User: Which surface of the target does this binder cover? The target is a DUF2478 domain-containing protein from Pseudovibrio, possibly just one domain of it, and the design is a 66-residue minibinder.

Target: MRIAYTLPKGKLVLTELSEMLREEGIRTCGIVQADSVNEDRHRCDMEVRVLPDGPEISITQSLGKEALGCRLDTSALAQAAAEVTQRINDPFDLFILNKFGEQEASGSGFRDLIAKALENGASVLVGTNDINIEAFKEFSGGMAEFVEPNVTDLKAWLDNG

Starting binder: SDADEEEARELRRRVRRLRRKRDENGATKEDEDEYISLVFKLLRVAKRIREYRRRRRRRRRGRRRQ

Expert: It covers the target helix carrying R111, D112, A115, L118 and E119, and a neighbouring, largely nonpolar patch made of M1, I3, F139, S140 and M143. The binder's second helix lies across this surface through Y35, I36, V39, F40 and L43, while its first helix contributes V15, R19 and R22. All structures here are computed, and every effect on binding is a judgement drawn from the modelled interface rather than a measurement.

User: Is the Y35R candidate better, worse or the same for binding, compared with the starting design?

Expert: Worse, by prediction. Y35 rests against the target's A115 and E119 and hydrogen-bonds to E119. Arginine forms salt bridges with D112 and E119 instead, but gives up the ring's packing, and the binder's K29 loses its hydrogen bond to the backbone of target G107. Exposed charge pairs probably do not repay that loss. The starting sequence remains the working design.

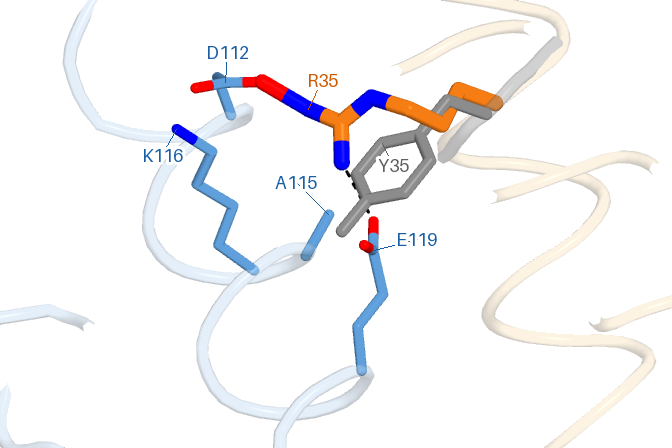
Y35R is shown near target D112, A115, K116 and E119, with the old side chain in gray, the new one in orange and target residues in blue. Dashes in these pictures mark polar contacts in a single prediction; only those that persist from model to model count as bonds in the text.

User: Is E24R a favourable replacement?

Expert: It is predicted to be neutral. Position 24, in the binder's first helix, makes no lasting contact with the target as glutamate or arginine, so the reversed charge has no obvious partner. E24 stays.

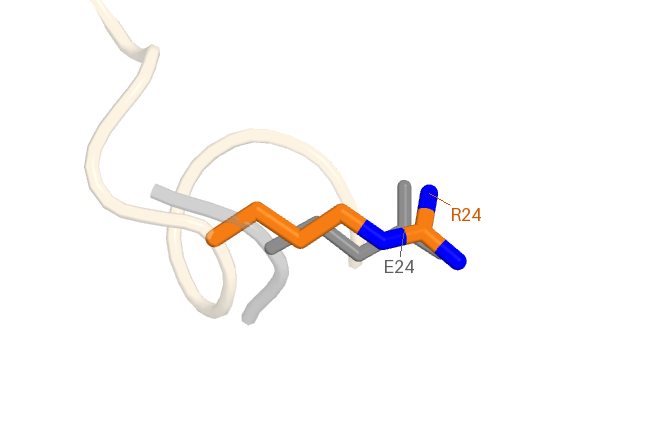
E24R is shown with no target residue near enough to draw.

User: Say V15Y goes into the binder. Gain, loss or no real change?

Expert: A large predicted loss. V15 sits in the first helix against the target's E119. With tyrosine there, the complex has no reliable modelled arrangement, so new contacts cannot be read. The ring may be too bulky for a space that valine fits. V15 is kept.

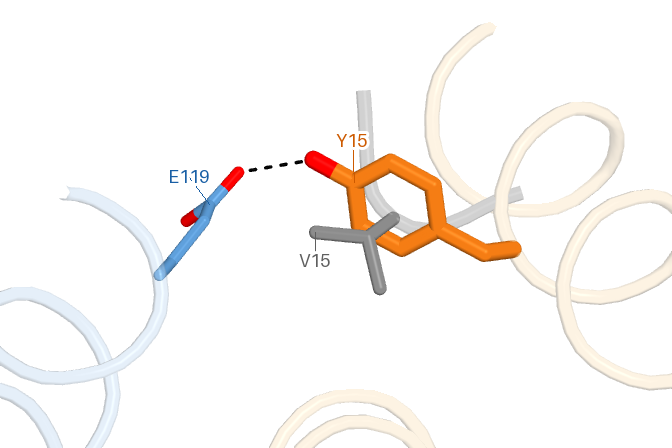
V15Y is shown beside target E119.

User: Weaker or stronger: the binder with R63P?

Expert: Neither, as modelled. Position 63 lies at the far end of the second helix, and neither residue holds a contact with the target. Proline disrupts helices, but so near the terminus it probably disturbs little that matters. It is not adopted.

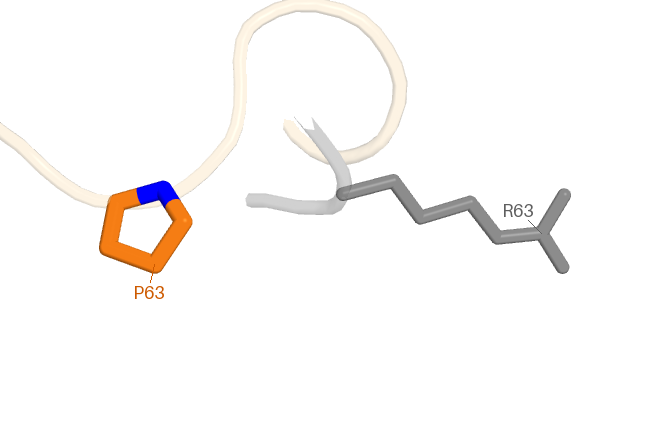
R63P is shown with the old binder laid onto the new pose and no target residue within drawing range.

User: How does V39H compare with the working design: better, worse or the same?

Expert: Far worse, the prediction says. V39, in the second helix, nestles against the target's A115 and L118, and the histidine candidate cannot be placed on the target with confidence. A larger, polar ring plausibly fits poorly against these nonpolar side chains. Valine stays.

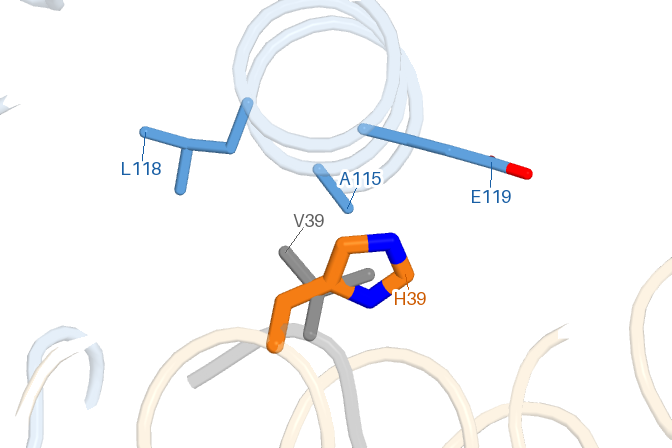
V39H is shown with target A115, L118 and E119.

User: Would R19Q count as a favourable change?

Expert: Neither favourable nor harmful in the prediction. R19, in the first helix, leans on the target's E119 and forms a salt bridge with it, but also sits near the positive K116. Glutamine trades all this for a hydrogen bond to E119. Lost attraction and relieved repulsion may roughly cancel. The working design keeps R19.

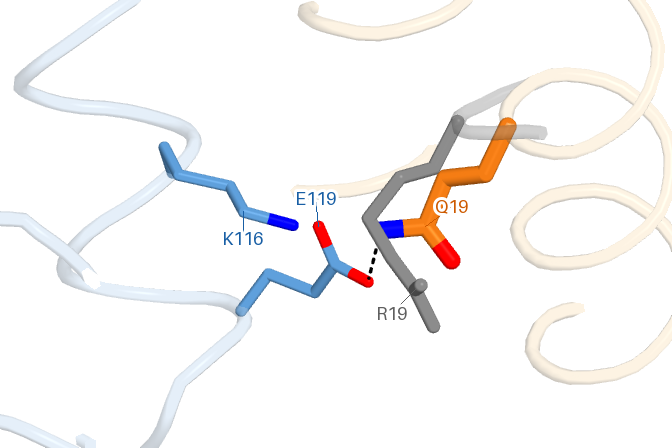
R19Q is shown near target K116 and E119.

User: Suppose the binder carries K21Q. Does binding gain, lose or stay put?

Expert: No real change is expected. Neither side chain at this first-helix position engages the target. Elsewhere, the binder's Y35 picks up contact with target K116 and R19 is no longer close to that lysine, with no evident benefit. K21 remains.

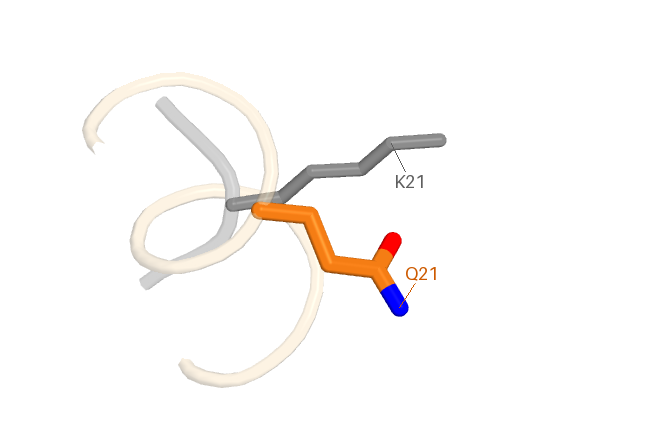
K21Q is shown without target residues, as none lies close enough.

User: Is binding weaker or stronger with V15N?

Expert: Weaker, as computed. Asparagine swaps valine's packing against target E119 for a hydrogen bond to it, and the binder's R22 loses its salt bridge to D112. Together with the tyrosine result, this suggests the position prefers a compact nonpolar group, even beside a charged residue. V15 stays.

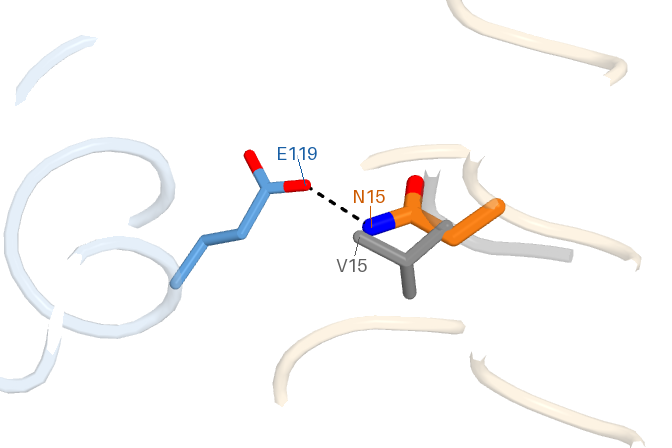
V15N is shown next to target E119.

User: Does L43V make the candidate better, worse or the same?

Expert: Better, by prediction. L43, in the second helix, touches the target's M1 and M143. Valine keeps both and also reaches L118, while the binder's L42 and A46 come to rest on M1, and R19 is no longer close to K116. The shorter side chain seems to let the helix settle closer against the nonpolar patch. The L43V candidate becomes the working design.

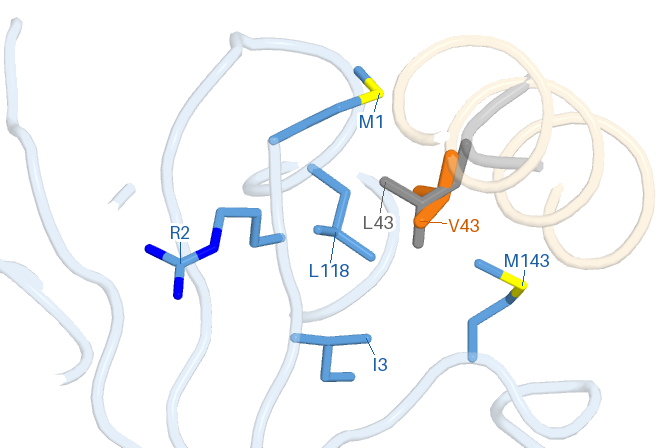
L43V is shown among target M1, R2, I3, L118 and M143.

User: Is E51D favourable on that background?

Expert: Neutral, as modelled. Shortening this second-helix side chain keeps its charge, and neither version has a stable contact with the target. The binder's R19 is again near target K116, at no apparent cost. E51 is retained.

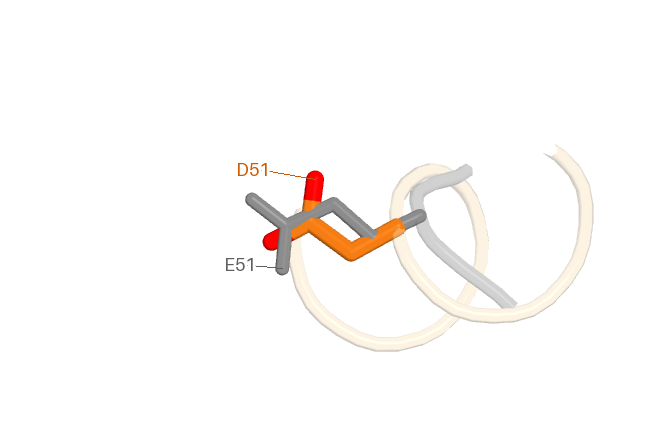
E51D is shown with no target residue close enough to include.

User: Say K41Q is introduced. Gain, loss or no real change?

Expert: No real change is predicted. Although it directly follows F40 in the second helix, position 41 engages the target with neither lysine nor glutamine. Adjacent residues in a helix point in different directions, so sequence neighbours can have very different roles. K41 stays.

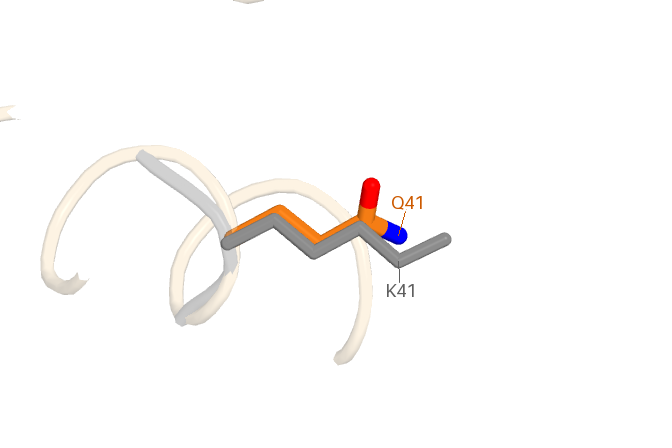
K41Q is shown with no target residue nearby to draw.

User: Weaker or stronger with F40L?

Expert: Weaker, in the prediction. The F40 ring spans the target's I3, L118, F139 and S140, whereas leucine touches only S140. The binder also loses the K29 hydrogen bond to G107, the L42 contact with M1 and the V43 contact with M143. Leucine is hydrophobic too, but apparently lacks the breadth to fill this site. F40 is kept.

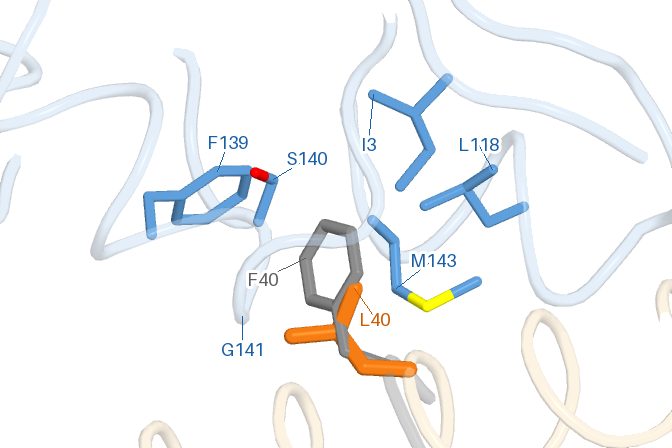
F40L is shown with target I3, L118, F139, S140, G141 and M143.

User: Is the R22M candidate better, worse or the same as the working design?

Expert: Better, as computed. In the working design, R22 of the first helix forms a salt bridge with target D112 but also lies near the like-charged K116. Methionine holds no lasting contact with the target, so new packing does not explain the gain. Removing the repulsion may outweigh losing an exposed salt bridge, though the contacts cannot settle that. R22M joins L43V in the working design.

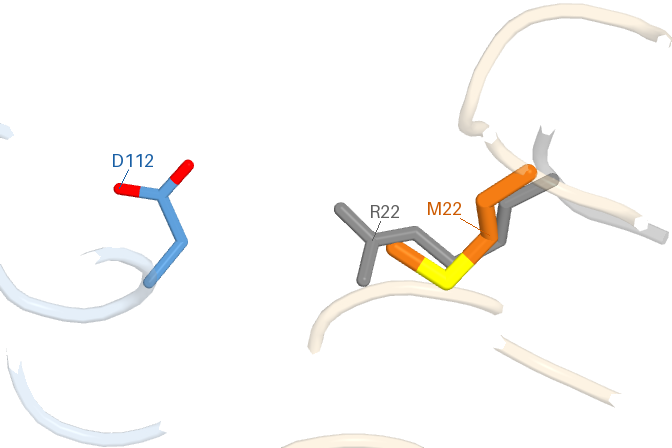
R22M is shown near target D112.

User: With those replacements in place, is V15N a favourable change?

Expert: No, it is predicted to be unfavourable. Here asparagine lies against target E119 as valine does, but the binder's R19 stops packing on that glutamate. The details differ from the earlier V15N candidate while the direction agrees, which supports a preference for nonpolar valine. V15 remains.

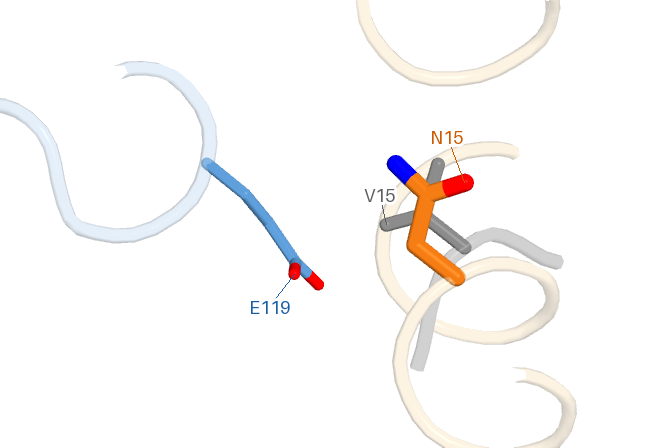
V15N, on the updated binder, is shown beside target E119.

User: Suppose A46L goes in. Is that a gain, a loss or no real change?

Expert: A predicted loss. Alanine and leucine both touch the target's M1 from the second helix. With leucine, the binder's V39 gains contact with E119, but L42 parts from M1, K47 from M143, and R19 no longer packs against E119. The extra bulk probably nudges the helix out of its close fit. A46 stays.

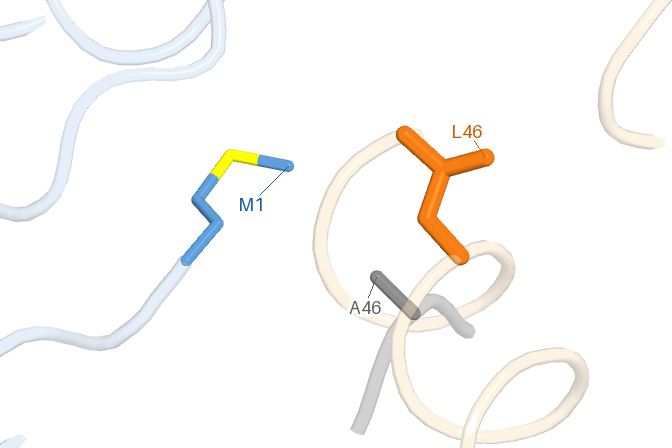
A46L is shown against target M1.

User: Does D23E leave binding weaker or stronger?

Expert: Neither, by prediction. This first-helix position keeps its negative charge, and the longer side chain still finds no steady partner on the target. D23 is retained.

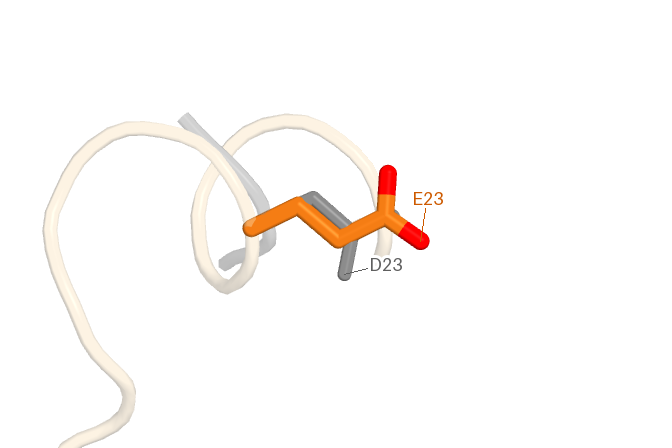
D23E is shown with no target residue in drawing range.

User: Which design comes out best overall?

Expert: The one carrying L43V and R22M. Its predicted binding is far better than that of the start, and its interface is modelled with confidence.

Final binder: SDADEEEARELRRRVRRLRRKMDENGATKEDEDEYISLVFKLVRVAKRIREYRRRRRRRRRGRRRQ

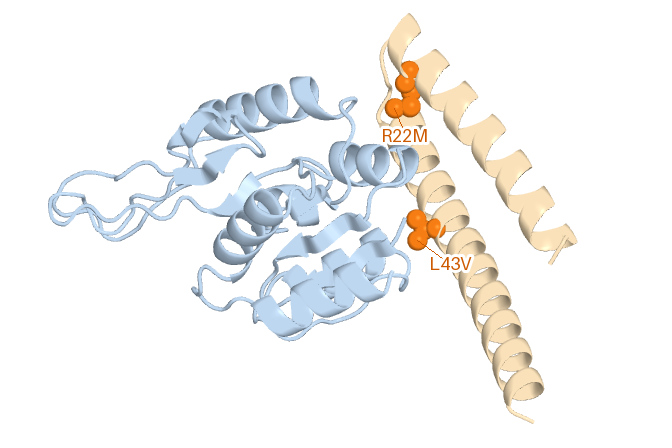
The whole final complex is shown with the target in pale blue, the binder in pale orange and the side chains changed by L43V and R22M as orange spheres.

User: What does this target want from a binder?

Expert: The predictions favor a closely fitted, mostly nonpolar helix face. Binder position 40 wants a broad ring like phenylalanine over the target's I3, L118 and F139. Around it, small side chains do better: valine at 39 against A115 and L118, valine at 43 against M1, L118 and M143, and alanine at 46 against M1. Beside the target's E119, the predictions favor tyrosine at 35, which both packs and hydrogen-bonds, and compact valine at 15. Position 19 accepts arginine or glutamine, while 22 does better with methionine than with arginine.

In the final model, the binder's I36 also rests on R111 and F139, and R44, R50 and R54 hydrogen-bond to the target backbone at G141, M1 and N160 respectively, though no replacement tests these roles.

The changes to avoid are added bulk at 15, 39 or 46, polar substitutes for the valines at 15 and 39, and loss of the rings at 35 and 40. A salt bridge is no guarantee of better predicted binding here, and the replacements at positions with no target contact make little difference.